# Substitutions in a minibinder against a YlbF family regulator

The target was a YlbF family regulator from Eubacteriales.

Target sequence: MGVYESTTKLASDIKDSKEYKEFRKYMKVIRSNPNYELTLNNHKKIEMDIRSKKLRGVKLDSKTLKISQDLRKQISANKDLKSYLECEQKFTTMMDKINKILASAVYEDYE

Starting binder sequence: DEAEVNLVFAQSLALQLIDKLAEALAEPNPKERKRLAEFYVRIYQRKVGALAKAVIALANQNPDKGGGELLKKDVQDVVDFVDNYGAAVLDALN

Predicted structure:
Amino acid sequence: MGVYESTTKLASDIKDSKEYKEFRKYMKVIRSNPNYELTLNNHKKIEMDIRSKKLRGVKLDSKTLKISQDLRKQISANKDLKSYLECEQKFTTMMDKINKILASAVYEDYE
Amino acid sequence: DEAEVNLVFAQSLALQLIDKLAEALAEPNPKERKRLAEFYVRIYQRKVGALAKAVIALANQNPDKGGGELLKKDVQDVVDFVDNYGAAVLDALN
């Protein structure tokens, strides 16, 4: 009775969580429409590009900013896309917290 | 399904790397700054690479399921981002 039994219980609790259930529900909605998947991936790519450049002090061009604004507008106007991103954020936040607890227990730098 | 979950984790890790490299760049000691940046790039490349292999394997196992080629492209974009962003930061520190 030990680490693997506790890990199995944790996996079960994750699957039973509101965060996981809501994330999986909206993932099914997104997967039913290829245009949704394309919009979300383009949004994520450009947001990573913008954020990384801002943190490095690199200048952002106006084309990139305009594309970002247009994608944000599309997402905010679409209930399914908006709900999916909110659920995704909650789920990945929960998983990040769990992973940080596990890393701290073994004093390893996995972050 | 499982492939899409792994893609989401890869994307989350790429966002974490952005923050970790900003943290490393704030280190005032130049040798420690470079050490931390190299460490984070290596760790996150390894984690994202493992998730990308899983996405590709899952997509290839289910060729009749639509969207597999898009999933493989999307996770490769994450790998490319991590590699390119990591290289850009490390080059700036040399």

All structures and binding effects described here came from computation, not experiment.

## Leu15→Phe

With Leu15→Phe in the binder's first helix, the modelled interaction got much stronger. Leucine had rested against target Met48; the ring kept that contact and reached Glu47, while binder Gln11 and Ala14 also settled against the methionine. In this setting, the gain may have come from closer packing across the whole patch. The variant became the running best.

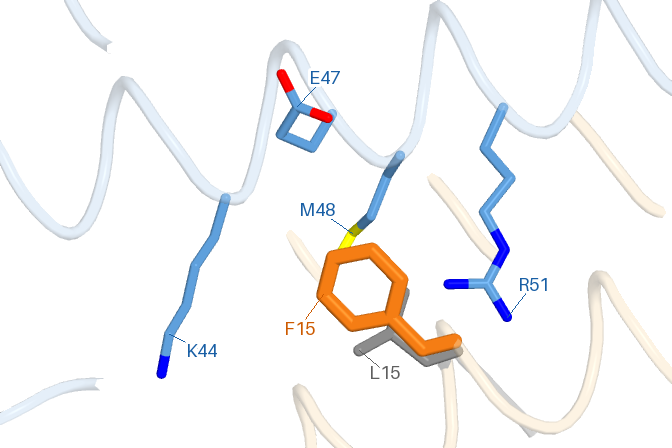
Leu15→Phe, with the old side chain gray, the new one orange and target Lys44, Glu47, Met48 and Arg51 blue. In every panel, a dashed line is a polar contact in that particular model; the text goes by what most predictions agree on, which may be fewer bonds.

## Ile18→Phe and Lys20→Arg

Pairing Ile18→Phe with Lys20→Arg in helix 1 gave a much poorer predicted binder. Ile18 had lain among target Met48, Arg51, Ser52 and Leu55, and phenylalanine lost Leu55. Binder Lys20 had lacked a steady partner, whereas arginine sat near the similarly charged target Lys100. Either poor fit or repulsion could have contributed.

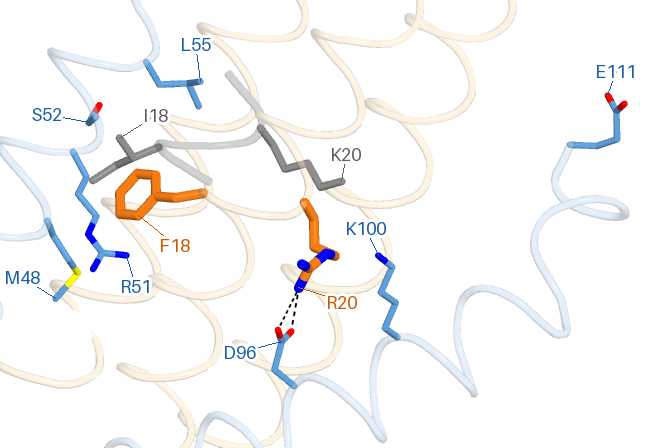
Ile18→Phe and Lys20→Arg, with target residues including Met48, Arg51, Leu55 and Lys100.

## Phe39→Leu

Phe39→Leu, in helix 2, left predicted binding essentially unchanged. Neither side chain made lasting contact with the target, which probably explained the indifference. The running best kept Phe39.

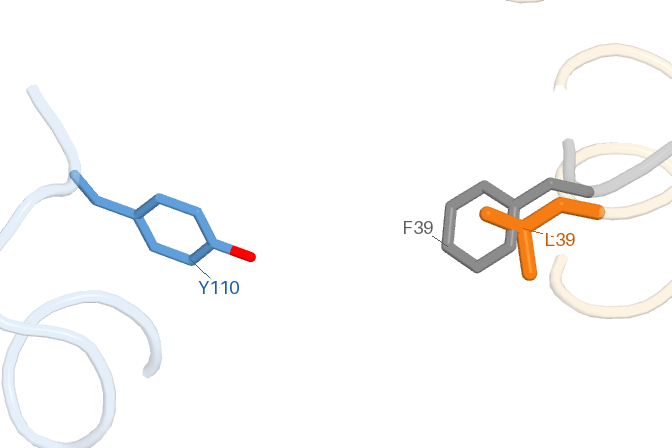
Phe39→Leu, shown with target Tyr110.

## Val5→Ser

The helix 1 substitution Val5→Ser was computed to be strongly unfavorable. Valine had only grazed target Phe23, Arg24 and Met27, and the variant could not be placed reliably. Serine is polar and may have suited this largely nonpolar patch poorly, though such light contacts hardly explained so large a loss.

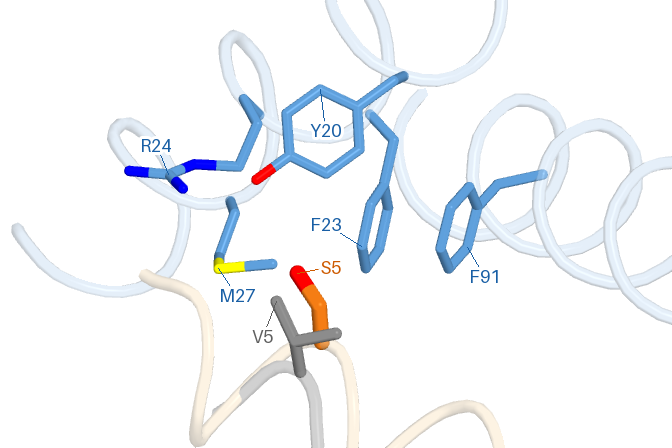
Val5→Ser, with target Tyr20, Phe23, Arg24, Met27 and Phe91.

## Val5→Trp and Ala22→Trp

A variant carrying Val5→Trp and Ala22→Trp, at opposite ends of helix 1, scored far below the running best. Val5 had brushed the patch around target Met27, and binder Ala22 had touched target Leu55. No dependable arrangement emerged for the new complex. Crowding by either tryptophan was a plausible cause.

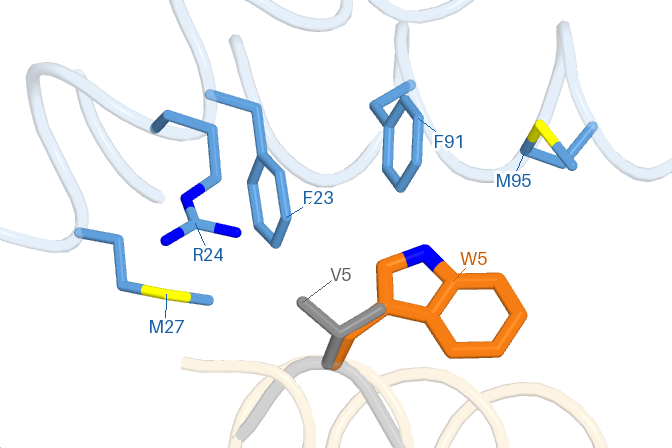
Val5→Trp, with the variant laid onto the earlier design's pose beside target Phe23, Arg24, Met27, Phe91 and Met95.

## Ile18→Val and Val89→Met

Predicted binding was greatly reduced by Ile18→Val in helix 1 with Val89→Met in helix 3. The shorter Val18 kept target Arg51 but lost Met48, Ser52 and Leu55. Binder Met89 retained target Arg56 and added Leu55. Thinner packing at position 18 seemed the likelier cause, although the substitutions were not separated.

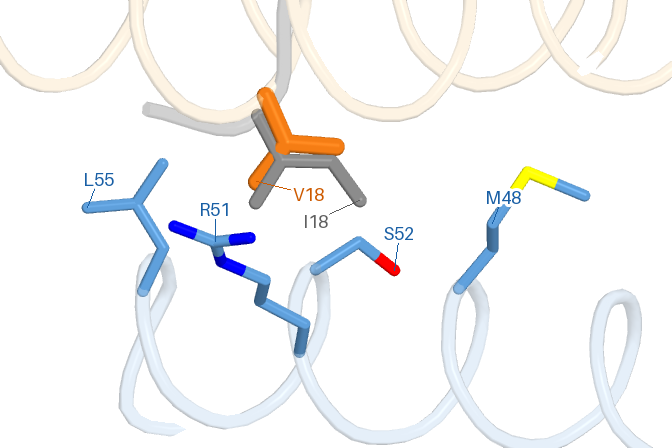
Ile18→Val, with target Met48, Arg51, Ser52 and Leu55.

## Phe81→Glu

Phe81→Glu, in helix 3, scored about level with the running best and was not kept. The ring had lain against target Met48 and Ser52; glutamate held Met48 and met Lys45, whose positive charge suits an acid. Binder Leu21 and Leu25 took over from Ala22 against target Leu55. Such rearrangements may have offset the missing ring.

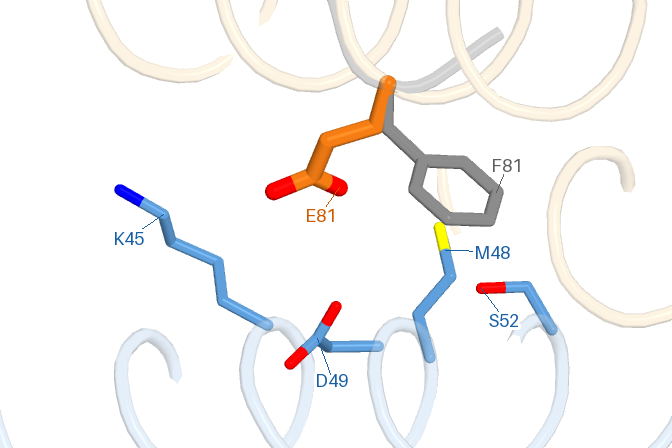
Phe81→Glu, with target Lys45, Met48, Asp49 and Ser52.

## Phe15→Trp and Ala88→Val

The modelled interaction got much weaker with Phe15→Trp in helix 1 and Ala88→Val in helix 3. Phe15 had covered target Glu47 and Met48, while binder Ala88 had just reached target Arg56. Both replacements added bulk that might not have fitted, but the variant's placement was too uncertain to tell.

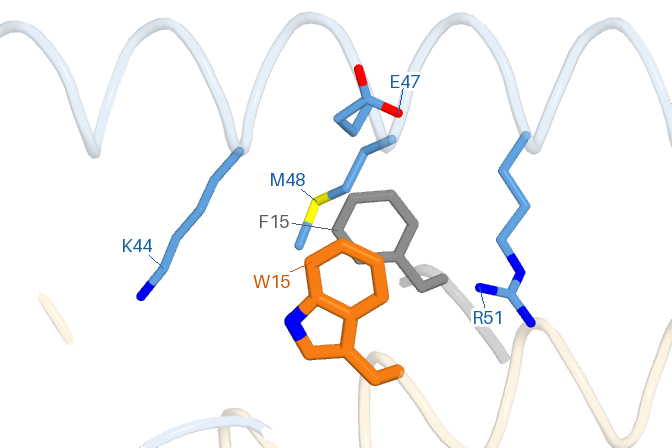
Phe15→Trp, with target Lys44, Glu47, Met48 and Arg51.

## Glu4→Ile and Asp19→Tyr

Together, Glu4→Ile and Asp19→Tyr in helix 1 were computed to be highly unfavorable. The original acids had formed salt bridges with target Arg31 and Arg51, respectively, which neither neutral replacement could supply. Lost charge pairing may have mattered, but there was no trustworthy model of the complex to inspect.

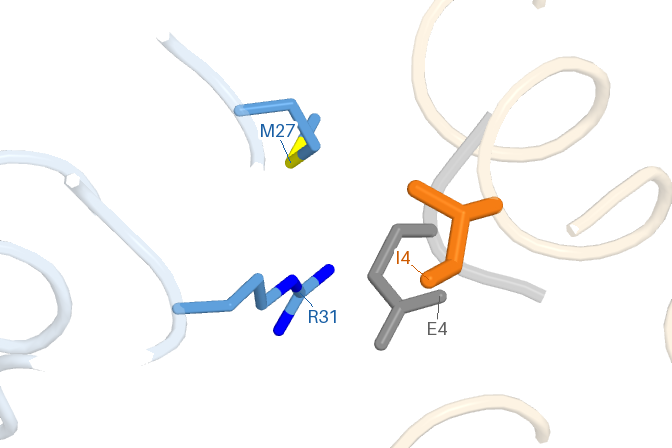
Glu4→Ile, with target Met27 and Arg31.

## Glu4→Ile and Asp74→Leu

When Glu4→Ile came with Asp74→Leu in helix 3, predicted binding stayed about the same. Ile4 lost the salt bridge but still leaned on target Met27 and Arg31. Binder Leu74 touched target Asn41 without the aspartate's hydrogen bond. Both polar interactions appeared dispensable, casting suspicion on Asp19→Tyr in the previous variant. Neither substitution was carried forward.

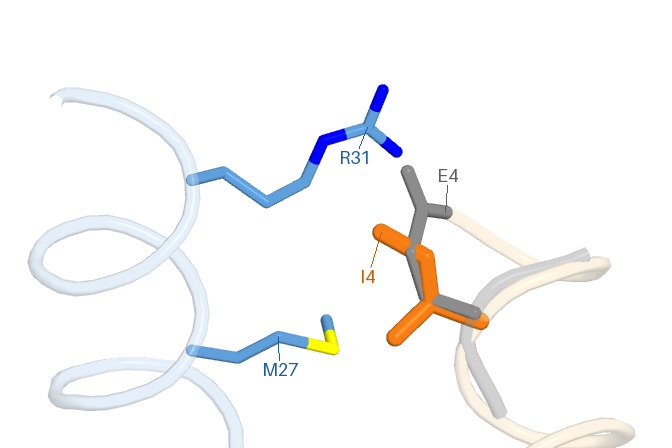
Glu4→Ile, shown beside target Met27 and Arg31.

## Asp1→Tyr and Phe81→Val

Asp1→Tyr at the binder's amino terminus, with Phe81→Val in helix 3, made a far poorer predicted binder. Tyrosine replaced a salt bridge to target Arg24 with simple packing. Binder Val81 kept target Met48, but both it and binder Ile18 lost target Ser52. Either substitution could have been responsible.

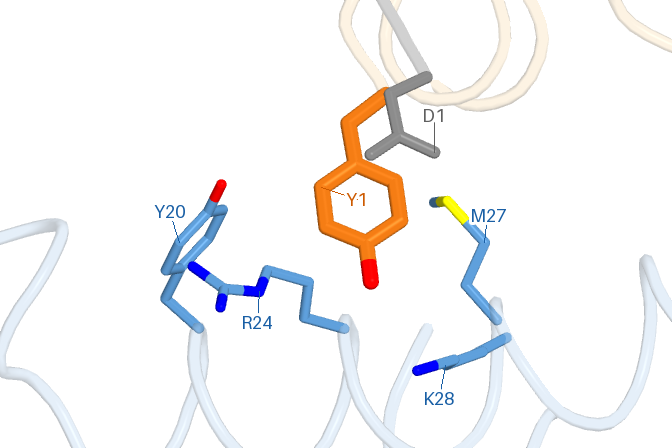
Asp1→Tyr, with target Tyr20, Arg24, Met27 and Lys28.

## Val8→Ala and Phe81→Ile

The combination of Val8→Ala in helix 1 and Phe81→Ile in helix 3 scored far below the running best. Alanine kept target Phe23 but no longer reached Glu88, and isoleucine exchanged target Ser52 for Lys45. Since glutamate had been tolerated at position 81, ring loss alone was an unlikely explanation. Reduced packing at position 8 or a β-branched residue at 81, less comfortable in a helix, may have hurt.

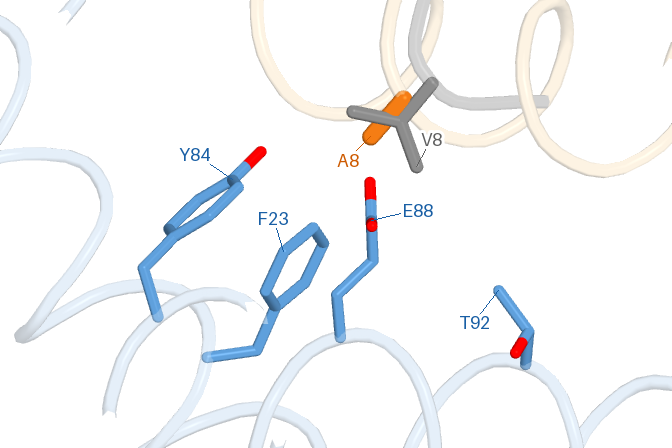
Val8→Ala, with target Phe23, Tyr84, Glu88 and Thr92.

## Gln11→Glu and Leu25→Asp

Gln11→Glu and Leu25→Asp, both in helix 1, sharply reduced predicted binding. Glutamine's hydrogen bonds to target Asn41 and Lys44 gave way to a salt bridge with Lys44, close to the negative target Glu88. Binder position 25 had no stable partner before or after. These mixed changes did not clearly explain the loss.

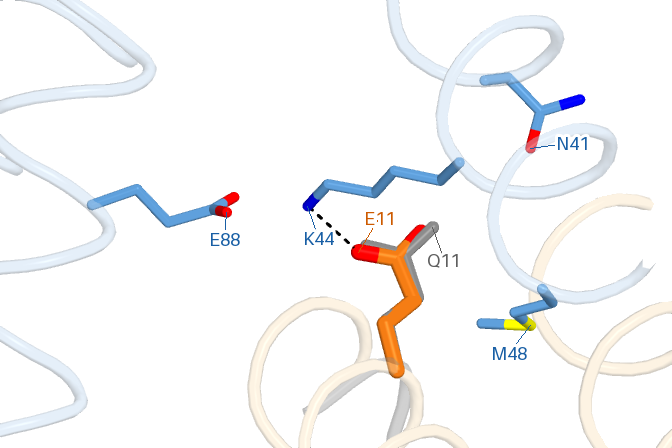
Gln11→Glu, with target Asn41, Lys44, Met48 and Glu88.

## Gly67→Arg and Asp74→Arg

Gly67→Arg and Asp74→Arg, both in helix 3, improved predicted binding. Glycine had made no steady contact, and aspartate had hydrogen-bonded to target Asn41. Each arginine formed a salt bridge with target Glu37, and binder Arg74 still lay against the asparagine. This pairing apparently outweighed placing binder Arg67 near the positive target Arg31. Both substitutions entered the running best.

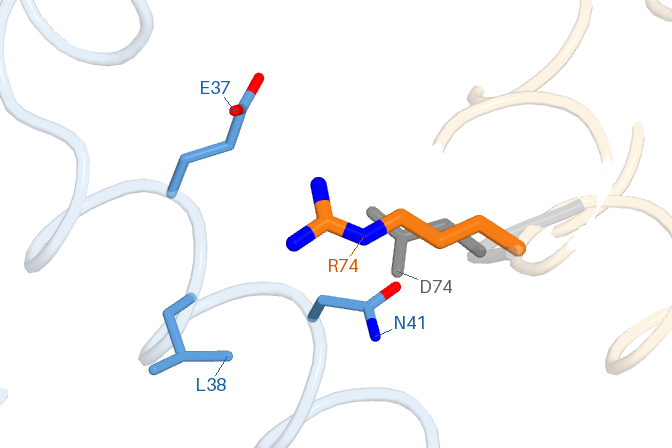
Asp74→Arg, with target Glu37, Leu38 and Asn41.

## Gln11→Phe and Tyr85→Leu

Combining Gln11→Phe in helix 1 with Tyr85→Leu in helix 3 gave a better predicted binder. Phe11 gave up a hydrogen bond to target Lys44 but spread across Lys44, Lys45 and Met48; lysine's long hydrocarbon stem can support a ring. Binder Leu85 only skimmed target Ser52, Leu55 and Arg56, where tyrosine had sat more firmly. Neither substitution could be credited alone, and both were carried forward.

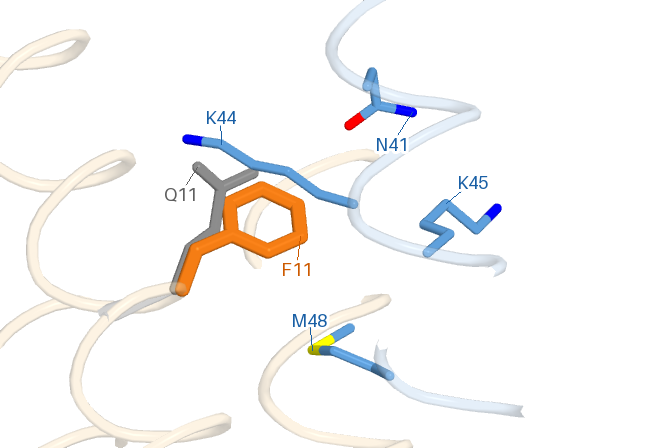
Gln11→Phe, with target Asn41, Lys44, Lys45 and Met48.

## Asp77→Glu

Asp77→Glu in helix 3 was computed to be roughly neutral. Both acids lay against target Lys45 and formed a salt bridge with it, suggesting that the flexible lysine accommodated either length. The running best retained Asp77.

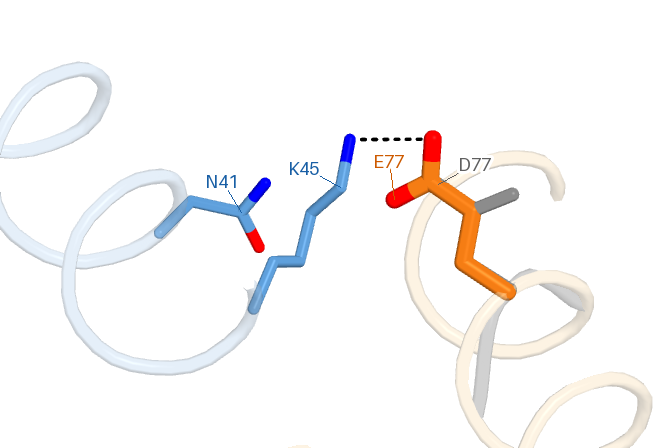
Asp77→Glu, with target Asn41 and Lys45.

## Phe15→Ala and Phe39→Lys

With Phe15→Ala in helix 1 and Phe39→Lys in helix 2, the modelled interaction hardly changed. The ring at position 15 had by then spanned target Lys44, Glu47, Met48 and Arg51; alanine instead made a backbone hydrogen bond to Arg51. Binder Ala14 and Ile18 closed onto target Met48, perhaps compensating, while position 39 still had no steady partner. The variant was not adopted.

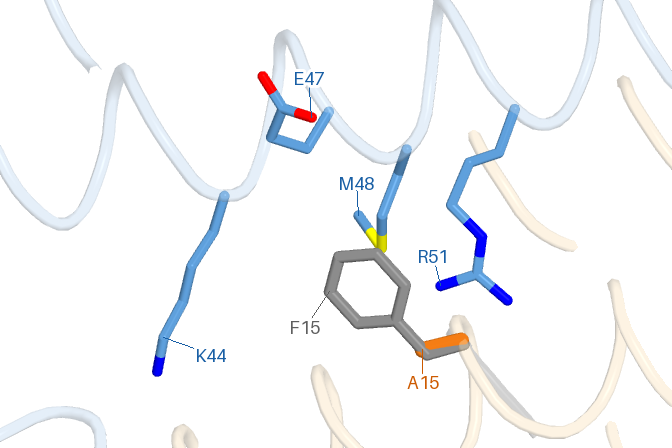
Phe15→Ala, with target Lys44, Glu47, Met48 and Arg51.

## Phe15→Gln

On its own, Phe15→Gln scored about the same as the running best, which stayed in place. Glutamine kept target Met48 and made a backbone hydrogen bond to Arg51, and binder Ile18 regained the methionine. The ring thus seemed replaceable in this background, possibly because binder Phe11 now covered part of the same surface.

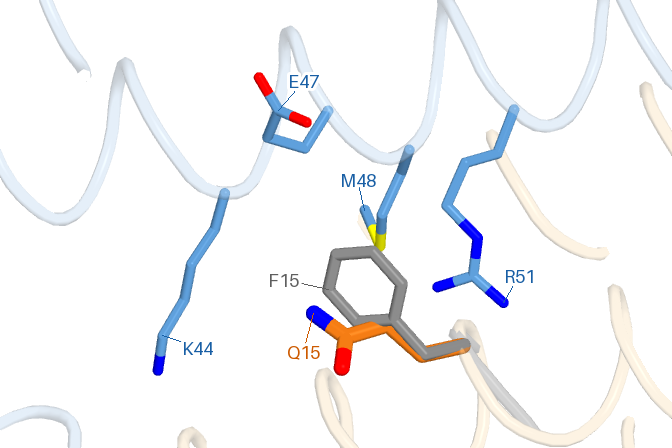
Phe15→Gln, with target Lys44, Glu47, Met48 and Arg51.

## Phe9→Leu and Phe11→Glu

Predicted binding was about unchanged by Phe9→Leu and Phe11→Glu in helix 1, and neither was kept. Leucine held target Phe91 and Met95 but lost Thr92. Glutamate lost target Lys45 and gained a salt bridge to Lys44, again near Glu88. Its tolerance here hinted that Leu25→Asp had driven the earlier loss, although the backgrounds differed.

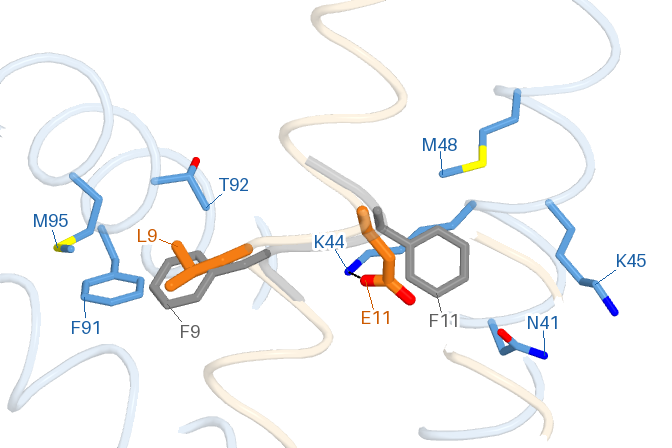
Phe11→Glu and Phe9→Leu, with target residues including Lys44, Met48, Phe91 and Met95.

## The resulting design

The overall best combined Gln11→Phe, Leu15→Phe, Gly67→Arg, Asp74→Arg and Tyr85→Leu. It was a far better predicted binder than the start, with a confidently modelled interface.

Final sequence: DEAEVNLVFAFSLAFQLIDKLAEALAEPNPKERKRLAEFYVRIYQRKVGALAKAVIALANQNPDKGRGELLKKRVQDVVDFVDNLGAAVLDALN

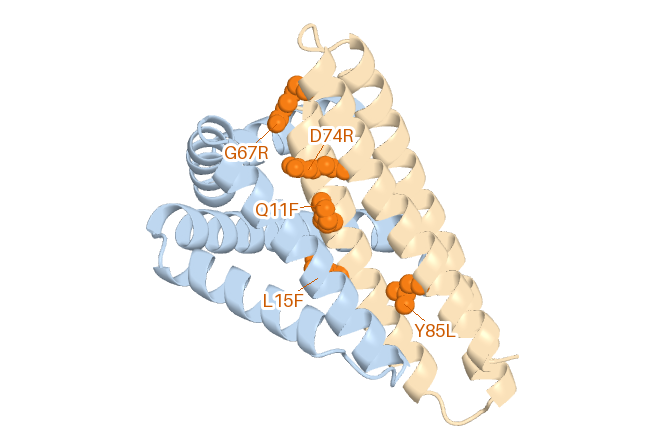
The whole final complex, with the target pale blue, the binder pale orange and side chains that differ from the start as orange spheres.

## What the target wanted from a binder

The predictions favored a largely nonpolar face on helix 1. Binder Val5, Val8 and Phe9 covered the patch formed by target Phe23, Met27, Phe91 and Met95. Binder Phe11, Phe15 and Ile18, supported by Phe81 from helix 3, covered the target from Lys44 to Ser52. Phenylalanine at 15 gave the only gain traced to a single substitution, yet later variants tolerated glutamine or alanine there, or glutamate at 11, while the other ring remained.

Around this face, the predictions favored complementary charges: arginines at binder positions 67 and 74 near target Glu37, and acids at binder positions 1, 19 and 77 facing target Arg24, Arg51 and Lys45, respectively. The acid at position 4 appeared replaceable, and position 39 mattered little.

The clearest thing to avoid was serine at binder position 5. Other warnings came from paired substitutions and were less certain: tryptophan at 5, 15 or 22, a larger or smaller residue at 18, alanine at 8, β-branched residues at 81, aspartate at 25, and tyrosine in place of the acids at 1 or 19.